User: The target is holo-[acyl-carrier-protein] synthase from Bacillaceae.

Target sequence: MKGGLHIYLIGSDIIEVDKVKESINYFGKKYLLKLYTDKEIDYCMRFYNTYAQNFAARFAVKEAVIKILNPSDYHISFRDIELEKNNDGSCNVRLHNNARILAKNKNINDFSVSLSHEEKYALATVIASVKRGD

Starting minibinder: MSEELKELERELGERYDELRESGGPPEEIVEVLIELAKISPTPGMYMFASYIAKFAGRNERLIRKYLEVAESLPPDEREDAYDFLKEALER

Backbone model:
Amino acid sequence: MKGGLHIYLIGSDIIEVDKVKESINYFGKKYLLKLYTDKEIDYCMRFYNTYAQNFAARFAVKEAVIKILNPSDYHISFRDIELEKNNDGSCNVRLHNNARILAKNKNINDFSVSLSHEEKYALATVIASVKRGD
Amino acid sequence: MSEELKELERELGERYDELRESGGPPEEIVEVLIELAKISPTPGMYMFASYIAKFAGRNERLIRKYLEVAESLPPDEREDAYDFLKEALER
Repeated sequence: MKGGLHIYLIGSDIIEVDKVKESINYFGKKYLLKLYTDKEIDYCMRFYNTYAQNFAARFAVKEAVIKILNPSDYHISFRDIELEKNNDGSCNVRLHNNARILAKNKNINDFSVSLSHEEKYALATVIASVKRGD
Repeated sequence: MSEELKELERELGERYDELRESGGPPEEIVEVLIELAKISPTPGMYMFASYIAKFAGRNERLIRKYLEVAESLPPDEREDAYDFLKEALER
């Protein structure tokens, strides 16, 4: 029986929306393309009044996932951690490149994400599990 | 940015979102986008490029208006605006 330990990992982060808005305005395309995937940019830029809140929420997700992955010597780009929005409105975390490899090596899976944002702040909470074999 | 400009940006942003949702006249949408780009060039120009590509097609008059606004921007923002349009039209 594969009964090993089942450990839950949690990461959370809170981001000031105005700081994200200022970074976008100051750094422009360099900020957006360094930190976000094309899908994330397309989604966040759909509505003018909430674009910064949506970017801040995704930044918080990336930070929360990094806390779970605990990368040490791995180089992980924020673009390697993507928030996907499903057709039913739910959200998934998708990992690319080194982030995906690290998660696999550490047996970290089953990412669940919840995010919330308002005018001033965005918050993300991410839970994942580690299954250890005997 | 002044509190008066922040409030104007909010009002223009709400107007833009309403026009897009209702399918309002392209000229009105473009005028709002131009005013937003004056206040916040990066999000304004990105949304303007997206609007041209997705909703106005390759409308040459709107592309010219876009480029005129882009030419008025500081160099880094102008280069971003050119890239936004190029990428949007290639999608």

All structures and binding effects here are computed, not measured. What does R10Y do to the binder?

Advisor: It is predicted to be neutral. Tyr10, in helix 1, keeps the backbone hydrogen bond that Arg10 makes to target Asn49 and also rests against that residue. Gains elsewhere come with the loss of binder Arg91's salt bridge to target Asp42. The starting design remains the parent.

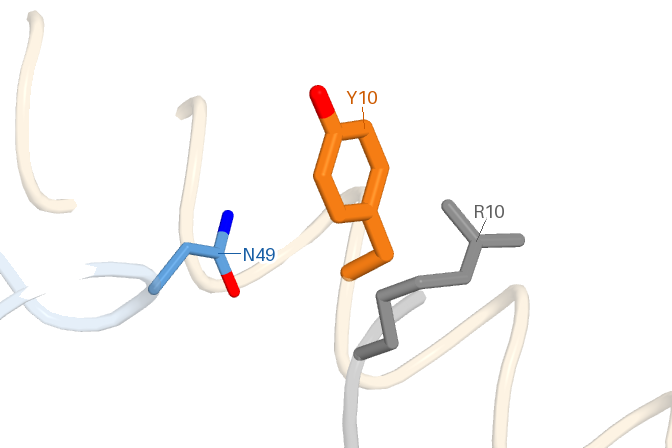
R10Y beside target Asn49, with the old side chain gray, the new one orange and target residues blue. Each close-up shows one of several predicted models, with close polar atoms joined by dashes; the text counts only contacts that most of the models share.

User: What about D80N?

Advisor: Computed binding goes up, and this variant becomes the parent. Asp80, in helix 5, only grazes target Phe27, Gly28 and Lys29, and Asn80 has no lasting contact. The benefit may be indirect: binder Lys54 gains a salt bridge to target Asp42, and binder Tyr46 meets target Leu32.

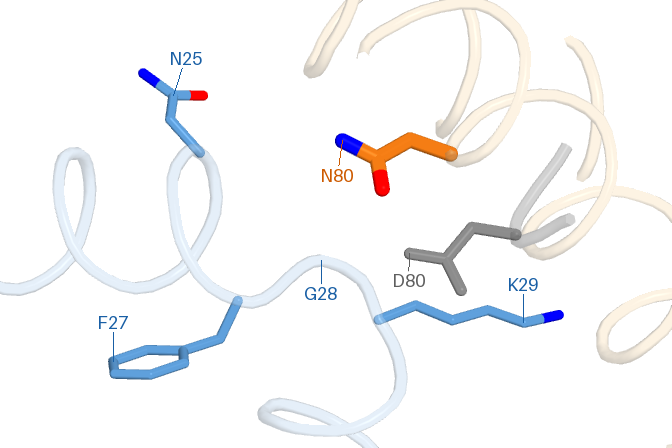
D80N with target Asn25, Phe27, Gly28 and Lys29.

User: And M47F/K86R?

Advisor: Predicted affinity holds level, so the parent stays. In helix 3, the new ring keeps methionine's contacts with target Met45, Tyr48 and Tyr51 and adds target Phe47. Binder position 86 stays off the interface. Losses elsewhere, including binder Glu87's salt bridge to target Lys29, may offset the gain.

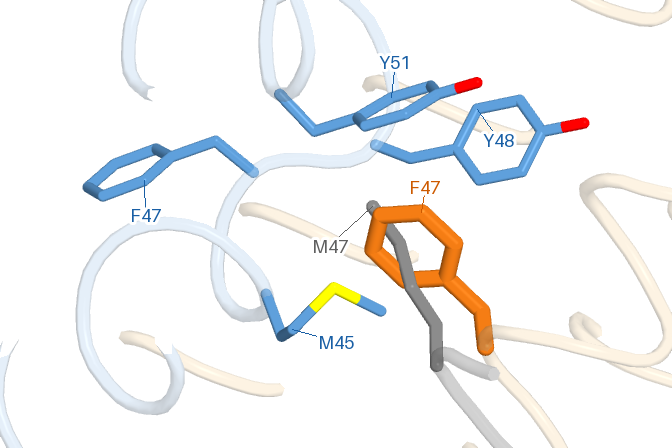
M47F with target Met45, Phe47, Tyr48 and Tyr51.

User: How does K86I/E87T fare?

Advisor: The modelled interaction is about as strong, and the pair is not kept. Binder position 86 again has no steady partner. Thr87, in helix 5, touches target Lys29 and Leu33 as glutamate does, but cannot form the salt bridge. A new hydrogen bond from binder Tyr16 to the backbone of target Met45 may compensate.

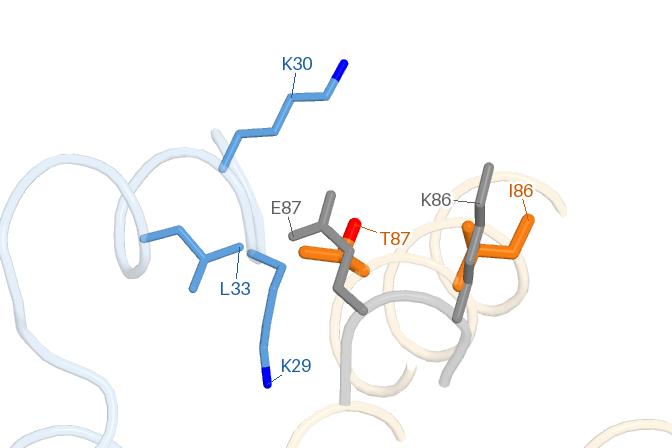
K86I/E87T with target Lys29, Lys30 and Leu33.

User: What happens with V30I?

Advisor: Computed binding hardly moves, leaving the parent in place. Neither valine nor the larger isoleucine engages the target from this helix 2 position.

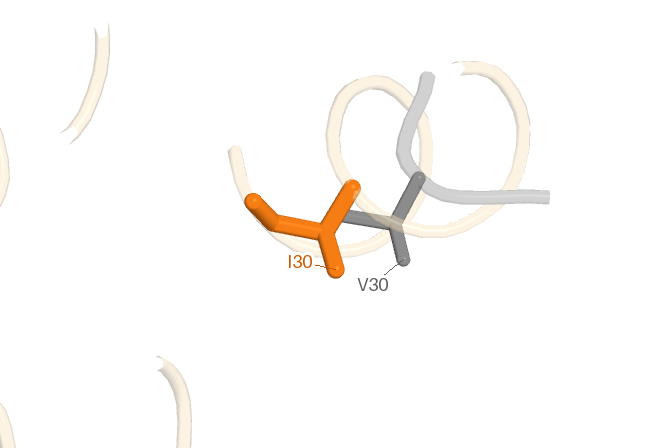
V30I, with no target residue near enough to draw.

User: And G13A?

Advisor: This substitution is expected to reduce affinity and is dropped. Gly13, in helix 1, just brushes target Tyr48 and Asn49, while alanine presses on Tyr48. Its methyl group may crowd a close approach, and binder Glu87 also loses its salt bridge to target Lys29.

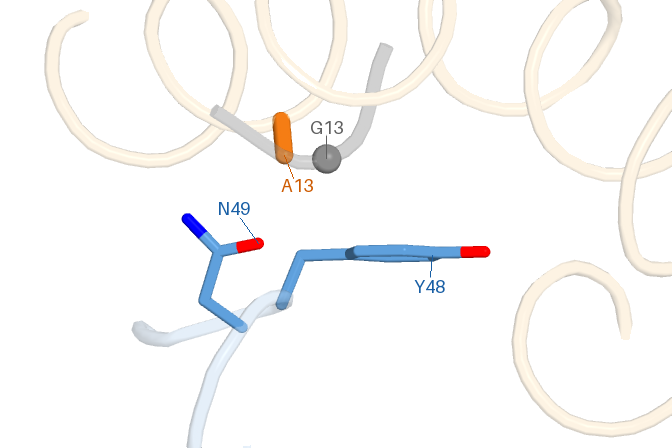
G13A with target Tyr48 and Asn49.

User: What about G13N at the same position?

Advisor: Predicted affinity falls sharply, so glycine stays. The variant has no reliably modelled binding arrangement, leaving no contacts to interpret. Together with alanine, it suggests there is little room for a side chain here.

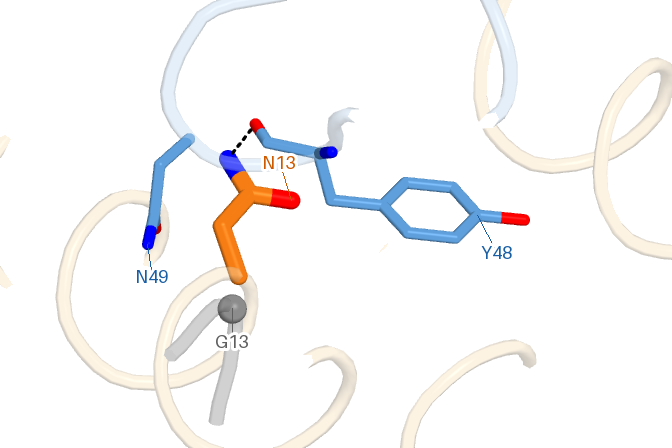
G13N with target Tyr48 and Asn49.

User: What does P43V do?

Advisor: The modelled interaction gets much stronger, making this the new parent. In the previous parent, Pro43 in helix 3 touches only target Tyr51, whereas valine reaches Met45 and Tyr48 too. The binder shifts: its Glu9 pairs with target Lys21, and its Asp17 gains packing against target Tyr48 and a hydrogen bond to the Asn49 backbone. A small, branched hydrophobic side chain probably seats better on this nonpolar patch.

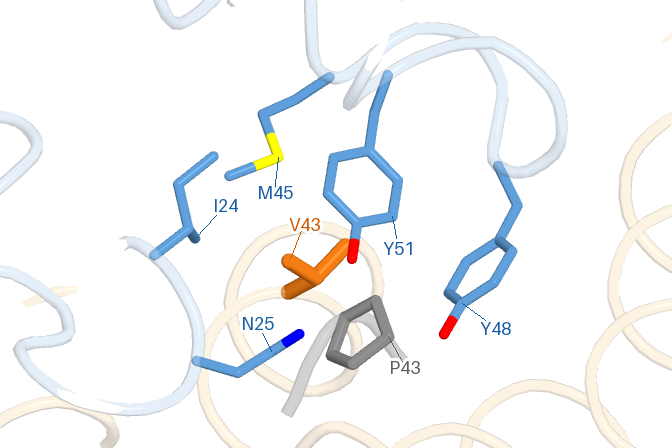
P43V with target Ile24, Asn25, Met45, Tyr48 and Tyr51.

User: How about Y46F?

Advisor: It is predicted to be strongly deleterious and is set aside. Tyr46, in helix 3, lies against target Ile41 and Met45. Phenylalanine keeps Met45 but trades Ile41 for target Ile24, Gly28, Lys29 and Leu32, while binder Glu9 and Ser40 lose their polar links to target Lys21 and Asn25. The hydroxyl may help hold the ring in a position that suits the wider interface.

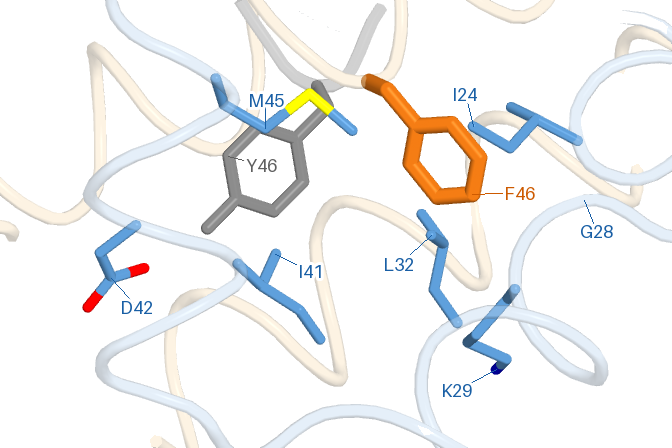
Y46F with target Ile24, Lys29, Leu32, Ile41, Asp42 and Met45.

User: And D83N?

Advisor: Predicted affinity is essentially unchanged, and the parent stays. Asp83, in helix 5, forms a salt bridge with target Lys29, which the uncharged asparagine scarcely reaches. That charge pair seems dispensable.

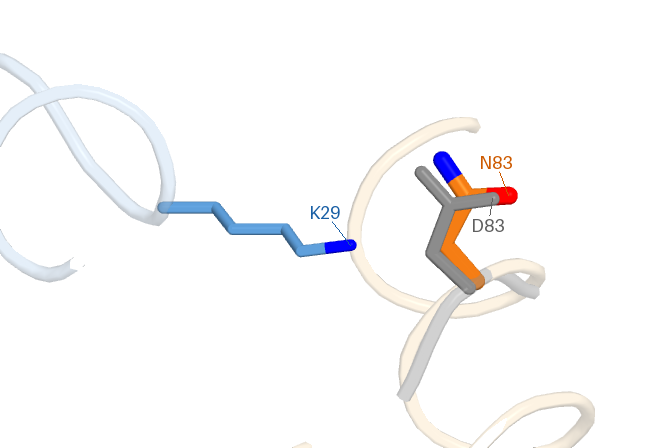
D83N with target Lys29.

User: What about E87D?

Advisor: Computed binding goes down, so binder Glu87 is retained. Aspartate has the same charge but is one methylene shorter, and it loses the salt bridge to target Lys29. Since the earlier threonine variant tolerates losing that bridge while still touching the target, the cost may lie in losing contact altogether, though the parents differ.

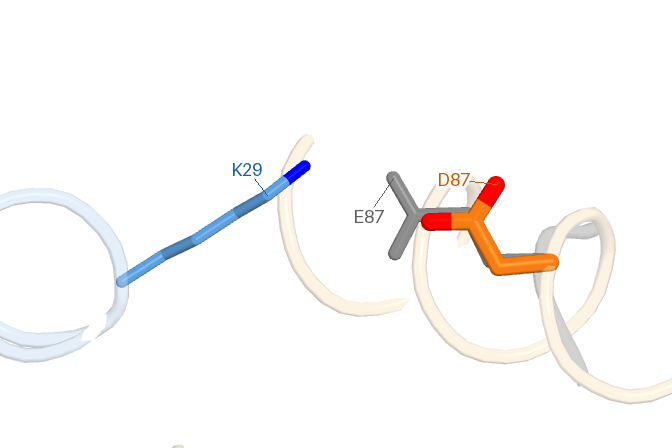
E87D with target Lys29.

User: How does D83E compare?

Advisor: It is predicted to be neutral and is not carried forward. The longer side chain keeps the salt bridge to target Lys29 but no longer packs against it, and binder Arg91 loses its pairing with target Asp42. Binder position 83 again looks tolerant.

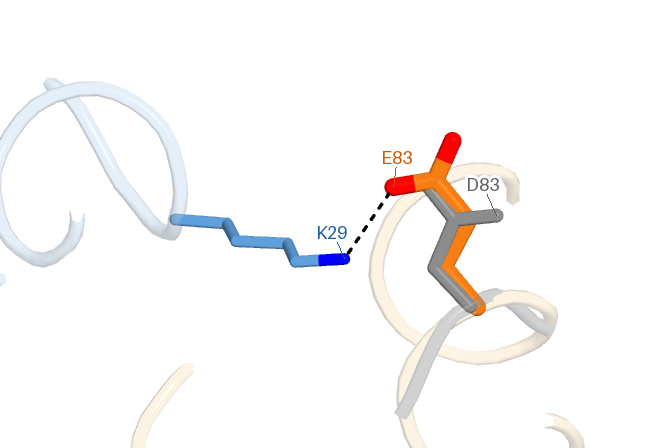
D83E with target Lys29.

User: What happens with N80D/K86R?

Advisor: The pair is expected to enhance affinity, and this variant becomes the parent. Binder Asn80 now rests on target Lys29, and aspartate adds a hydrogen bond to that residue's backbone. Binder Arg86, like lysine, has no stable contact. Returning to aspartate may suit the pose adopted after P43V, which would reconcile this with D80N, but neither substitution is tested alone in this parent.

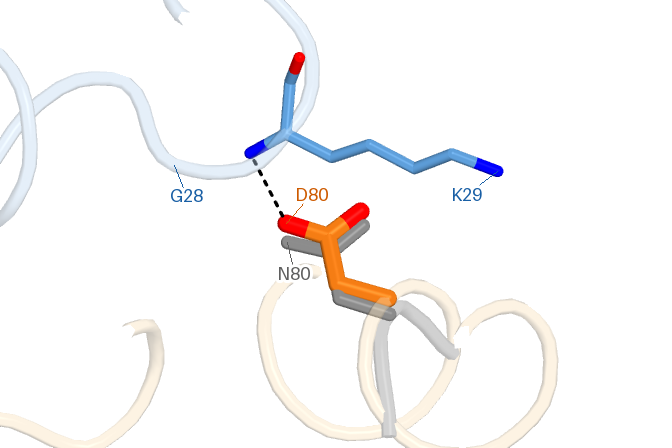
N80D with target Gly28 and Lys29.

User: And D17V/M47F?

Advisor: The modelled interaction gets much weaker, and both are dropped. Binder Asp17 lies against target Phe47 and Tyr48 and hydrogen bonds to the backbone of Tyr48 and Asn49, whereas valine merely skims Tyr48. The ring replacing binder Met47 again adds target Phe47, but binder Val43 loses target Met45. The missing hydrogen bonds are a plausible cause, although the two effects cannot be separated.

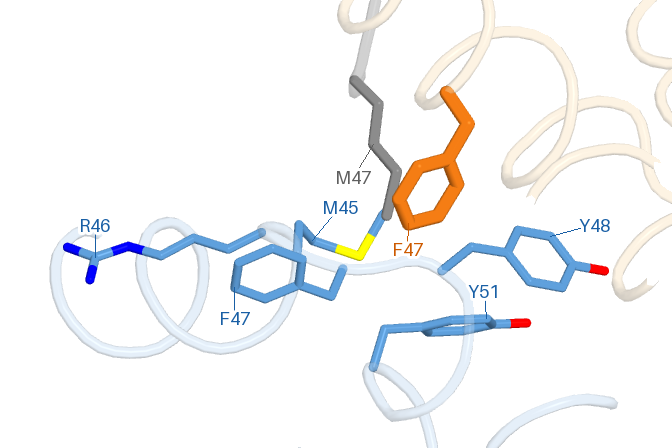
M47F with target Met45, Arg46, Phe47, Tyr48 and Tyr51.

User: What does V43F/Y46F do?

Advisor: Computed binding goes down steeply, so the parent stands. Binder Phe43 keeps valine's partners and adds target Ile24. Binder Phe46 leaves target Ile41 for Lys29 and Leu32, and lacks the hydrogen bond that tyrosine makes to target Asp42 in this parent. Binder Asp80 also loses hold of target Lys29. Y46F alone is already predicted to be very costly, so the role of V43F is unclear.

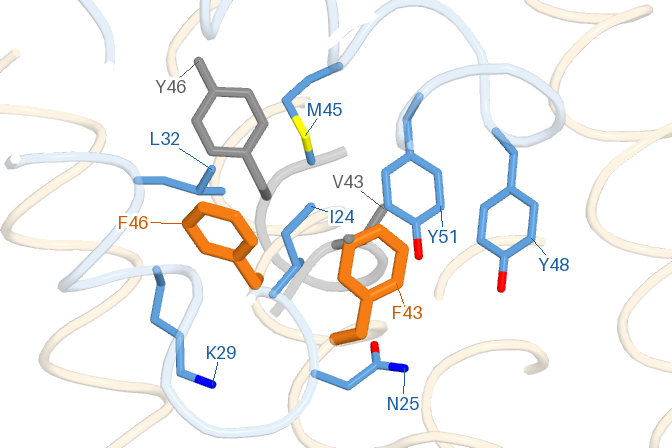
V43F/Y46F with target Ile24, Lys29, Leu32, Met45, Tyr48 and Tyr51.

User: How about E21M/L36F?

Advisor: Predicted affinity falls a long way, and the pair is discarded. In helix 1, Glu21 touches target Phe47, while methionine does not. In helix 2, Phe36 adds target Tyr51 to leucine's contact with Tyr48, but binder Glu9 loses its packing and original hydrogen bond there, gaining a backbone bond instead. The bulkier ring may disturb helix 1's fit, though either substitution could be responsible.

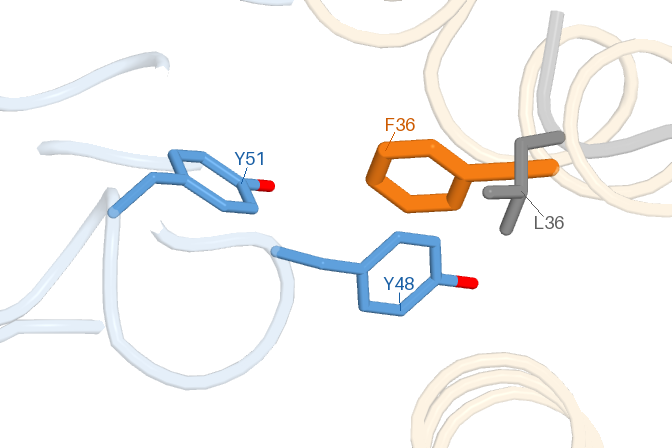
L36F with target Tyr48 and Tyr51.

User: And D17T?

Advisor: This is predicted to be deleterious, so binder Asp17 stays. Threonine makes none of aspartate's contacts with target Phe47, Tyr48 and Asn49, and binder Glu21 also loses target Phe47. Polarity alone seems insufficient: this loop's backbone probably suits the reach and hydrogen bond acceptors of a carboxylate.

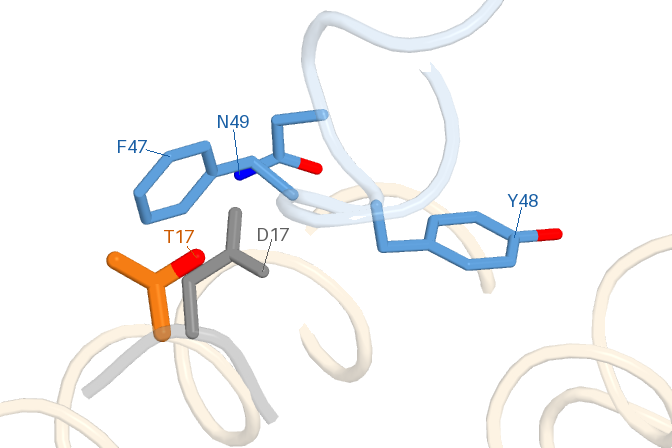
D17T with target Phe47, Tyr48 and Asn49.

User: Which design comes out best overall?

Advisor: The current parent, whose predicted binding is far stronger than the start's, with a confidently modelled interface. It carries P43V/K86R, with position 80 back to aspartate.

Final sequence: MSEELKELERELGERYDELRESGGPPEEIVEVLIELAKISPTVGMYMFASYIAKFAGRNERLIRKYLEVAESLPPDEREDAYDFLREALER

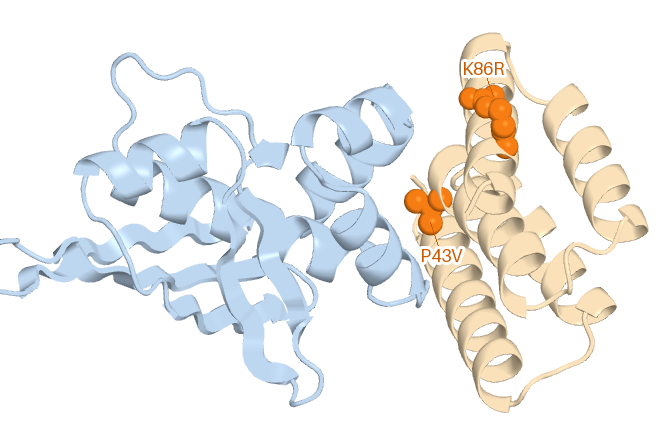
The final complex, with the target pale blue, the binder pale orange and side chains that differ from the start as orange spheres.

User: What does this target want from a binder?

Advisor: The predictions favor moderately sized hydrophobic side chains on target Met45, Tyr48 and Tyr51. Binder Val43 gives the clearest gain, alongside Met47 and Leu36. Binder position 46 favors tyrosine, which can both pack against target Ile41 and Met45 and hydrogen bond to Asp42.

Around this core, the models favor binder Asp17 against the backbone of target Tyr48 and Asn49, with binder Gly13 leaving room nearby. Acidic side chains meet the target's lysines: binder Glu9 at Lys21, and binder Asp80, Glu87 and the more tolerant Asp83 at Lys29.

They argue against adding a side chain at binder position 13, replacing Asp17, removing Tyr46's hydroxyl or shortening Glu87 to aspartate. Extra contact alone is a poor guide, since every variant with a new phenylalanine touches more target residues at that position, yet none improves computed binding.